# Changes to a minibinder against a putative pterin-4-alpha-carbinolamine dehydratase

The target is a putative pterin-4-alpha-carbinolamine dehydratase from the Parcubacteria group.

Target sequence: MRKAEIVYTVAMAKHCIPCEISAASMLAKEISFRLPALPGWRAENNHHLIKDFKFSDFKSALEFVNKVGSLAEEEGHHPDIELAWGKVTIKLFTHSISGLSENDFLMAEFIEALANKN

Starting binder sequence: SLAKLKRSPESLRFRLRHLERVIGEIERGLIPGLTPRERRERRAYFEAAYAYARAILEAKENQ

The predicted pose of the binder on its target:
């Protein structure tokens, strides 16, 4: 397979080596196909993924927010986060395209893994 | 250098597994309604992303 050779050539041809391949806008068909694999997540007008996460108290919700924050910093992709007593609302979209990219779905899967670590 | 990028090896492995799944779904024709052009363009995009994430992981593991 010549995948690594192809990507190396593309990366070296760019003026500013991209930190990653720019997020591409997802097709509506891709969104519809992927969304069922994320129970409890909704796609608002194919622009945001959104889900409410429930917790037993404010402390547990805050701990989750901090884990999501650390993940966001590491991945360079930052959700909108709303913290309330016993609830965290996560909204994901890609600002540069004003819509959804595969990075939003990847982040949602990562966030689900964080939520299921108990 | 690639080794200095933020993502941890664990995060990169998670990303690689996700991308591998996405590429496989496209190759198997599982996403309804993609045109031949859309299939080629989307596959190429994800293959490039996979190879880039793989290169970062390899650079970090060679530190």
């Amino acid at each position: 397979m010549r995948k690594a050779e192809i990507v190396y050539t593309v990366a070296m041809a760019k003026h500013c080596i991209p930190c990653e391949i720019s997020a591409a806008s997802m097709l509506a068909k891709e969104i519809s196909f992927r969304l069922p694999a994320l129970p409890g997540w909704r796609a608002e007008n194919n622009h945001h993924l959104i889900k409410d996460f429930k917790f037993s108290d404010f402390k547990s919700a805050l701990e989750f927010v901090n884990k999501v924050g650390s993940l966001a910093e590491e991945e360079g992709h930052h959700p909108d986060i709303e913290l309330a007593w016993g609830k965290v609302t996560i909204k994901l979209f890609t600002h540069s395209i004003s819509g959804l990219s595969e990075n939003d779905f990847l982040m949602a899967e990562f966030i689900e893994a964080l939520a299921n670590k108990n | 250098s690639l080794a200095k990028l933020k993502r941890s090896p664990e995060s990169l492995r998670f990303r690689l597994r996700h991308l591998e799944r996405v590429i496989g779904e496209i190759e198997r024709g599982l996403i309804p309604g993609l045109t031949p052009r859309e299939r080629r363009e989307r596959r190429a995009y994800f293959e490039a992303a996979y190879a880039y994430a793989r290169a970062i992981l390899e650079a970090k593991e060679n530190q």

Every structure and outcome described here was predicted by computation, and none was measured.

## F14L

The first candidate, F14L, underperformed the starting design in silico and was dropped. Phe14, in the binder's first helix, had rested against the target's Leu106, Glu109 and Phe110. Leucine reached only Phe110, and the binder's His18 also stopped packing against the target's Glu102. A smaller hydrophobic side chain apparently could not span this patch as the ring did.

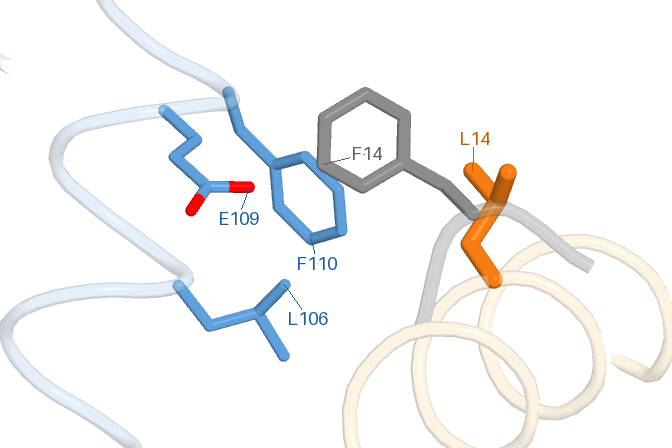
F14L beside the target's Leu106, Glu109 and Phe110, with the old side chain gray, the new one orange and target residues blue. In every panel, a dashed line is a polar contact in that particular model; the text counts only contacts that most of the models share.

## A49R

The calculation favored A49R, which became the best design so far. Ala49, in the binder's second helix, had made no lasting target contact. Arginine lay against the target's Ile21, hydrogen-bonded to its backbone and formed a salt bridge with Glu102. The pose shifted, and the binder's Tyr45 gained packing and a hydrogen bond with Glu102 while His18 lost both. Arginine's reach and positive charge probably suited this acidic spot.

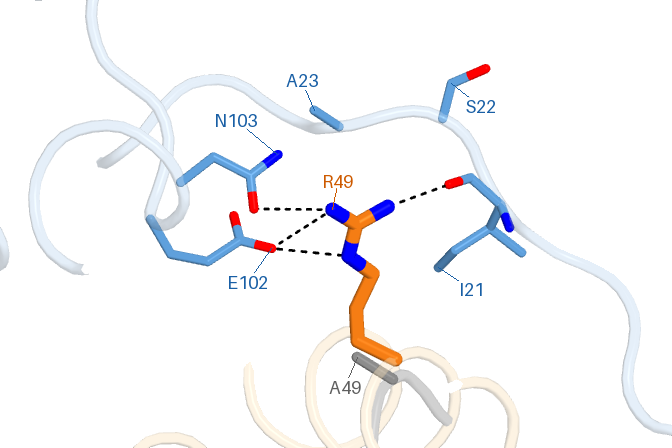
A49R with the target's Ile21, Ser22, Ala23, Glu102 and Asn103.

## I31V

I31V was inferior by the score to the A49R design and was set aside. Ile31, in the loop between the binder's helices, had touched the target's Lys29, Glu30 and Phe33. Valine, one carbon smaller, lost Lys29, and the binder settled differently. The extra carbon may have helped seat the loop.

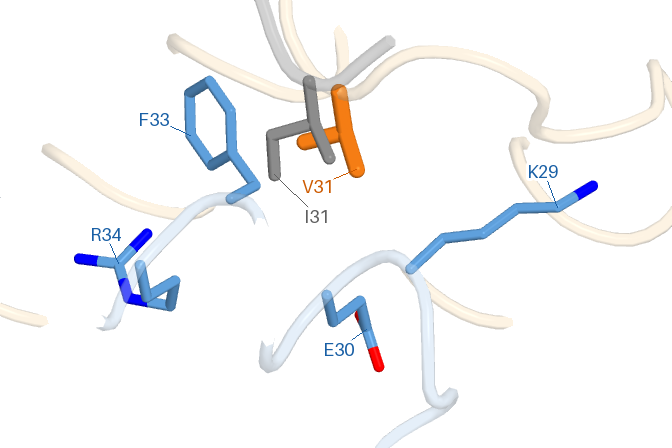
I31V with the target's Lys29, Glu30, Phe33 and Arg34.

## R42G

R42G was strongly disfavored by the calculation and was discarded. From the binder's second helix, Arg42 had packed against the target's Leu27 and Glu30 and paired with the charge of Glu30. The glycine candidate could not be placed reliably on the target. Losing the side chain probably mattered, though glycine also tends to destabilize helices.

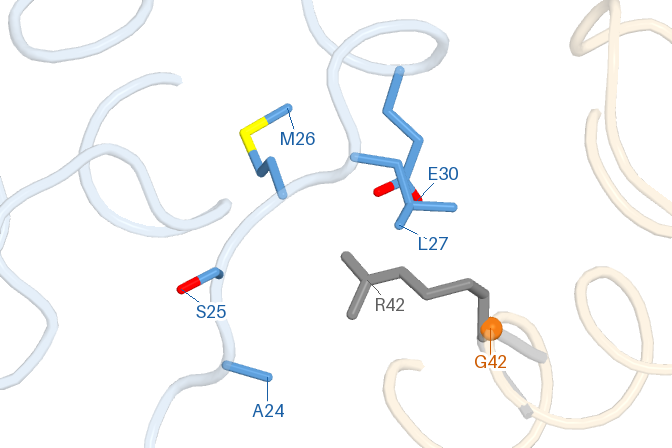
R42G, with the variant laid onto the earlier design's pose, near the target's Ala24, Ser25, Met26, Leu27 and Glu30.

## R7W

With R7W, the binder underperformed the best design so far in silico, so arginine stayed. Arg7, in the binder's N-terminal loop, had met the target's Glu75 through packing, a backbone hydrogen bond and a salt bridge. Tryptophan preserved the first two but had no charge for the third. The binder's Phe14 and His18 also lost contacts with the target's Glu109, so the cost may have extended beyond the missing charge pair.

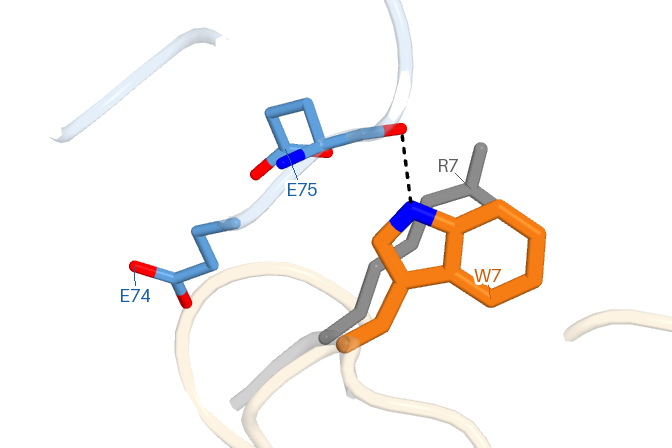
R7W with the target's Glu74 and Glu75.

## L34V

L34V proved far inferior by the score and was not kept. Leu34, in the binder's central loop, had leaned on the target's Lys29, whereas valine held no consistent contact. The pose moved, and the binder also lost the contacts of Val22 with the target's Arg34, Gly33 with Lys29, and Glu38 with Leu27. The shorter, beta-branched side chain may have unsettled the whole loop.

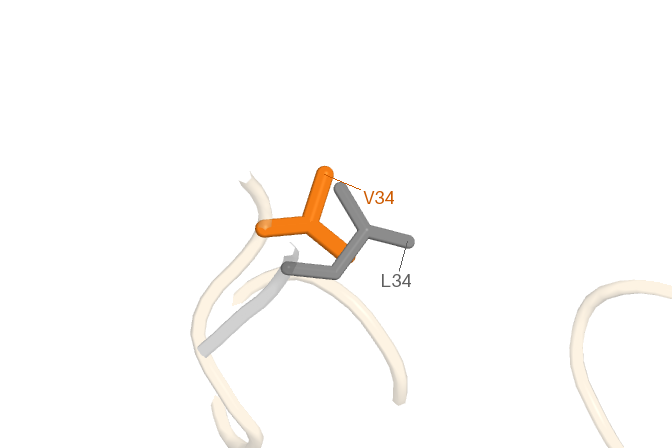
L34V, with the old binder laid onto the new pose and no target residue close enough to draw.

## Y45L

The calculation heavily disfavored Y45L, and it was abandoned. Tyr45, in the binder's second helix, had nestled against the target's Ile21, Ala23, Ala24 and Glu102, with hydrogen bonds to Glu102 and the Ala24 backbone. With leucine, no dependable binding arrangement emerged. Ring and hydroxyl disappeared together, so this candidate could not separate their roles.

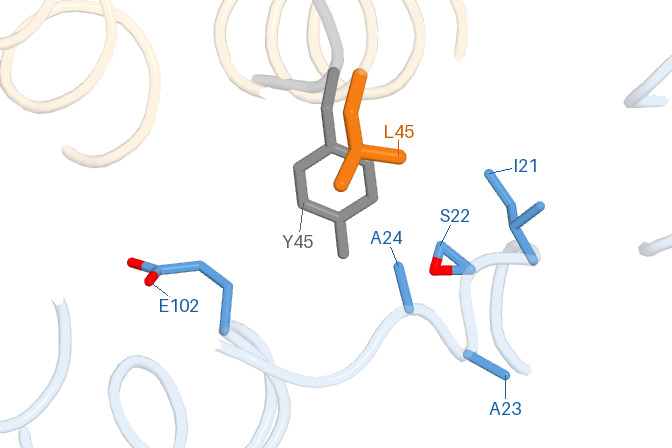
Y45L with the target's Ile21, Ser22, Ala23, Ala24 and Glu102.

## G33E

G33E underperformed by a wide margin in silico, and glycine remained. The backbone of Gly33, in the binder's central loop, had hydrogen-bonded to the target's Lys29. Glutamate kept that bond and added packing against the lysine, so the contacts did not explain the result. Possibly the loop needed a backbone shape that only glycine adopts easily.

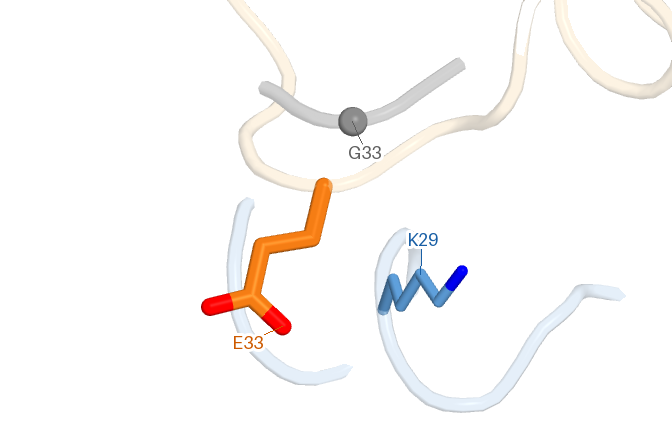
G33E with the target's Lys29.

## Y45F

By the score, Y45F was much inferior to the best design so far and was dropped. Without the hydroxyl, the binder's residue 45 lost both hydrogen bonds and merely grazed the target's Ala24. The binder's Arg49 lost its salt bridge with the target's Glu102, and Leu34 left Lys29, although Lys6 gained a hydrogen bond to the Glu73 backbone. Together with Y45L, this suggested that the hydroxyl anchored the ring and that hydrophobic bulk alone was insufficient.

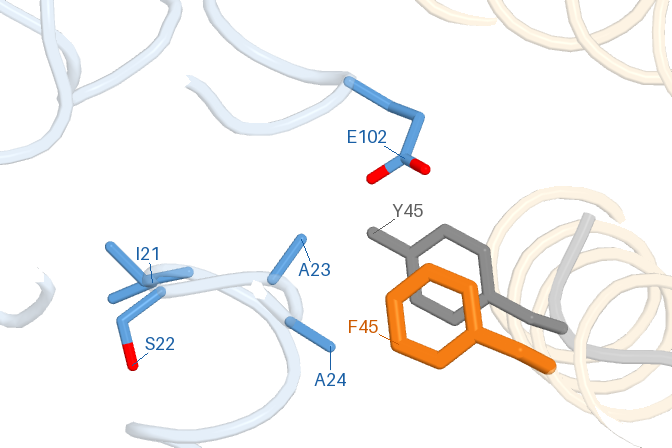
Y45F with the target's Ile21, Ser22, Ala23, Ala24 and Glu102.

## E25Q

E25Q was sharply disfavored by the calculation and went no further. Glu25, in the binder's first helix, had packed against the target's Phe33 and formed a salt bridge with Arg34. Glutamine kept the packing but offered Arg34 only a neutral hydrogen bond. Since the two side chains are similar in shape, the lost negative charge was the likely cause.

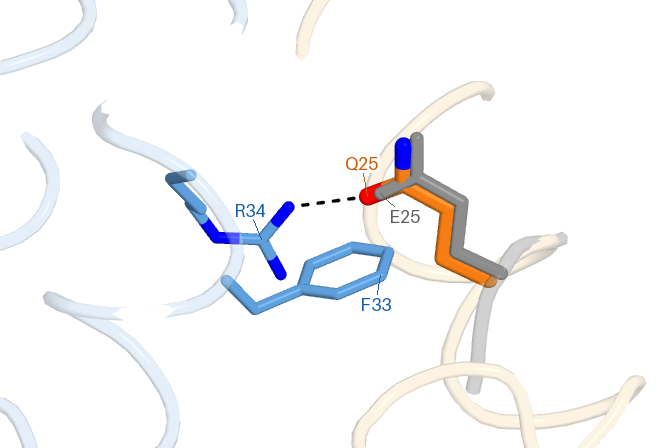
E25Q with the target's Phe33 and Arg34.

## L5H

L5H outperformed the A49R design in silico and joined that change in the best design so far. Neither leucine nor histidine at this N-terminal loop position held a steady contact with the target. The neighboring binder residue, Lys6, gained a hydrogen bond to the backbone of the target's Glu73. The benefit may therefore have been indirect, through the way the loop lay.

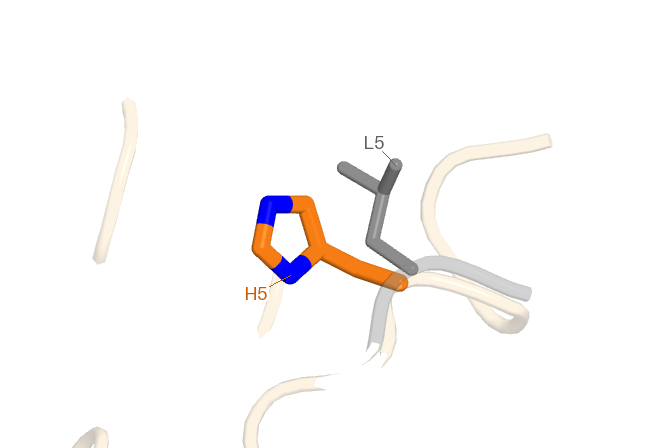
L5H, with no target residue close enough to draw.

## H18F

H18F was far superior by the score and was carried forward with A49R and L5H. His18, in the binder's first helix, had touched the target's Leu106 and hydrogen-bonded to Glu109. Phenylalanine gave up that bond but packed against Glu102, Phe105, Leu106 and Glu109. Broader nonpolar contact, including the carbon portions of the glutamates, probably outweighed both the lost bond and a new close approach between the binder's Arg21 and the target's like-charged Arg34.

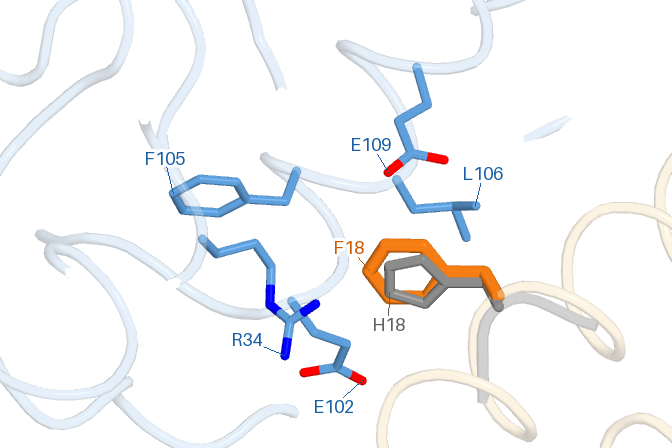
H18F with the target's Arg34, Glu102, Phe105, Leu106 and Glu109.

## R37E

The calculation had no real preference between R37E and the best design so far, which stayed in place. Neither arginine nor glutamate at this position in the binder's second helix engaged the target consistently. That probably explained why even a charge reversal was tolerated.

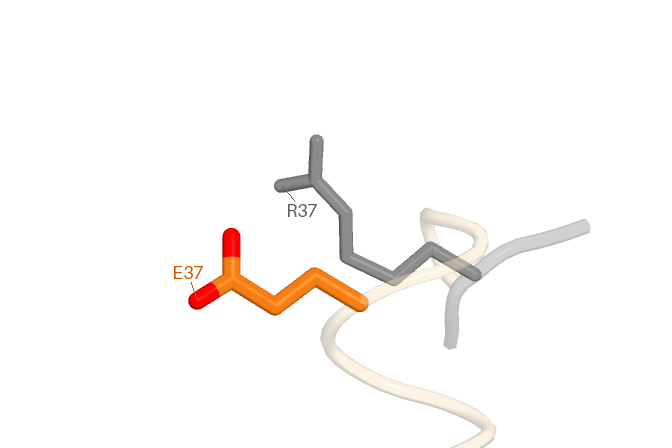
R37E, with no target residue near enough to be shown.

## E10V

E10V performed about the same in silico and was not adopted. Glu10, in the binder's first helix, had only brushed the target's Lys117, and valine made no lasting contact. Despite their opposite charges, the original pair seemed to contribute little.

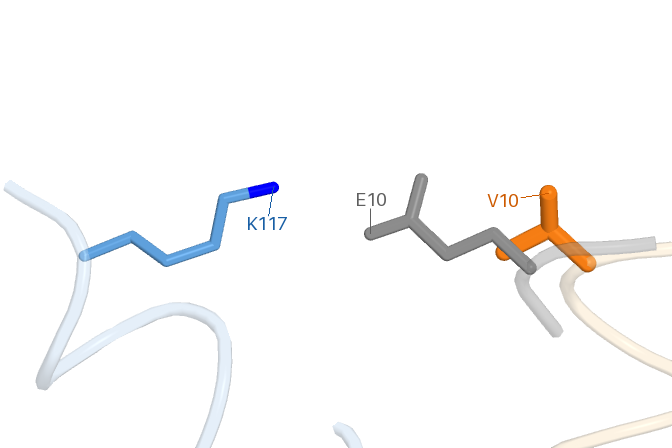
E10V with the target's Lys117.

## V22I

V22I was roughly level by the score, so valine was retained. Val22, in the binder's first helix, had scarcely reached the target's Arg34, while the larger isoleucine packed against it. The added contact with a flexible, charged side chain brought no evident benefit.

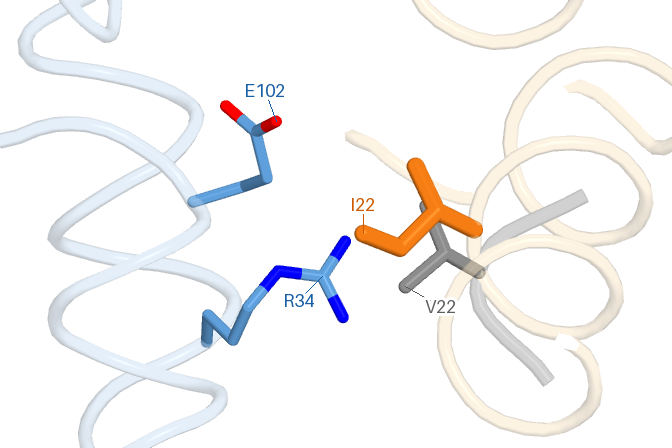
V22I with the target's Arg34 and Glu102.

## E25D

The calculation neither favored nor disfavored E25D, and glutamate stayed. Aspartate preserved both the packing against the target's Phe33 and the salt bridge with Arg34. In the binder's loop, Ile31 gained contact with the target's Lys29 while Pro32 lost Phe33. Set beside E25Q, this suggested that charge mattered more than length here.

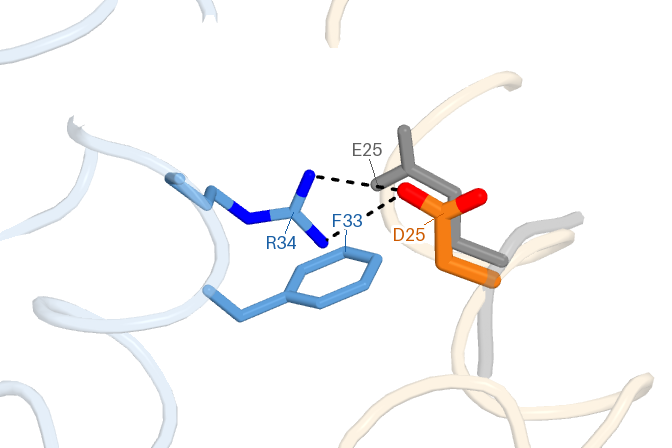
E25D with the target's Phe33 and Arg34.

## K6R

In silico, K6R was on a par with the best design so far and was not taken up. Like lysine, arginine in this N-terminal loop of the binder hydrogen-bonded to the backbone of the target's Glu73 and packed against Glu74. It also touched Gly76, but either long, basic side chain appeared to serve.

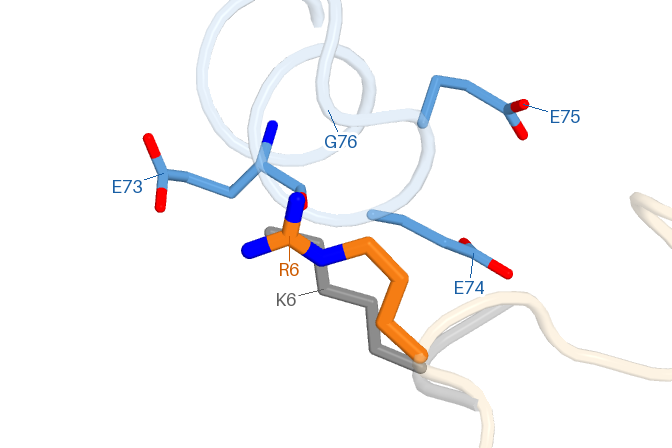
K6R with the target's Glu73, Glu74, Glu75 and Gly76.

## E38D

E38D was comparable by the score and was not carried forward. Glu38, in the binder's second helix, had packed against the target's Leu27 and formed a salt bridge with Lys29. The shorter aspartate kept only the packing. The binder's Pro32 also lost contact with the target's Phe33, and Gly33 lost its hydrogen bond to Lys29. The contacts did not explain why these losses cost so little.

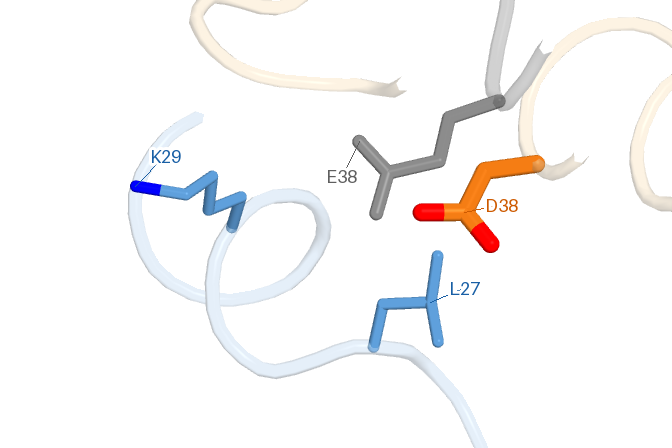
E38D with the target's Leu27 and Lys29.

## The final design and what the target wants

The best design overall combined L5H, H18F and A49R. It was far superior by the score to the starting design, and its interface was predicted with confidence.

Final binder sequence: SLAKHKRSPESLRFRLRFLERVIGEIERGLIPGLTPRERRERRAYFEARYAYARAILEAKENQ

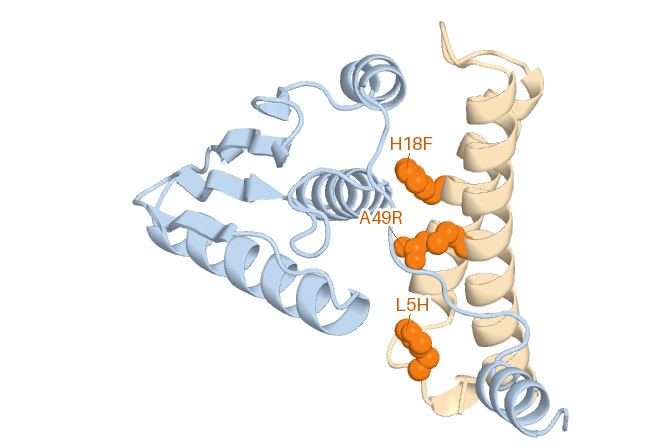
The whole final complex, with the target pale blue, the binder pale orange and the side chains that differ from the start as orange spheres.

The predictions favor aromatic rings at binder positions 14 and 18, covering the target's helical surface around Phe105, Leu106, Glu109 and Phe110. On the binder's second helix, they favor tyrosine at 45, whose hydroxyl can bond to the target's Ala24 backbone and Glu102, and arginine at 49, reaching Ile21 and Glu102.

They also favor complementary charges at particular sites: binder Arg7 against the target's Glu75, Arg42 against Glu30, and either acidic residue at 25 against Arg34. In the binder's central loop, the preferred residues are Ile31, Gly33 and Leu34, beside the target's Lys29, Glu30 and Phe33. Histidine is preferred to leucine at binder position 5, probably for indirect reasons.

The changes to avoid, according to the predictions, are removing the hydroxyl at 45, removing the charges at 7, 25 or 42, shrinking the side chains at 14, 31 or 34, and putting glutamate in place of Gly33. Binder positions 6, 10, 22, 37 and 38 tolerated the one substitution tried at each, without a computed gain.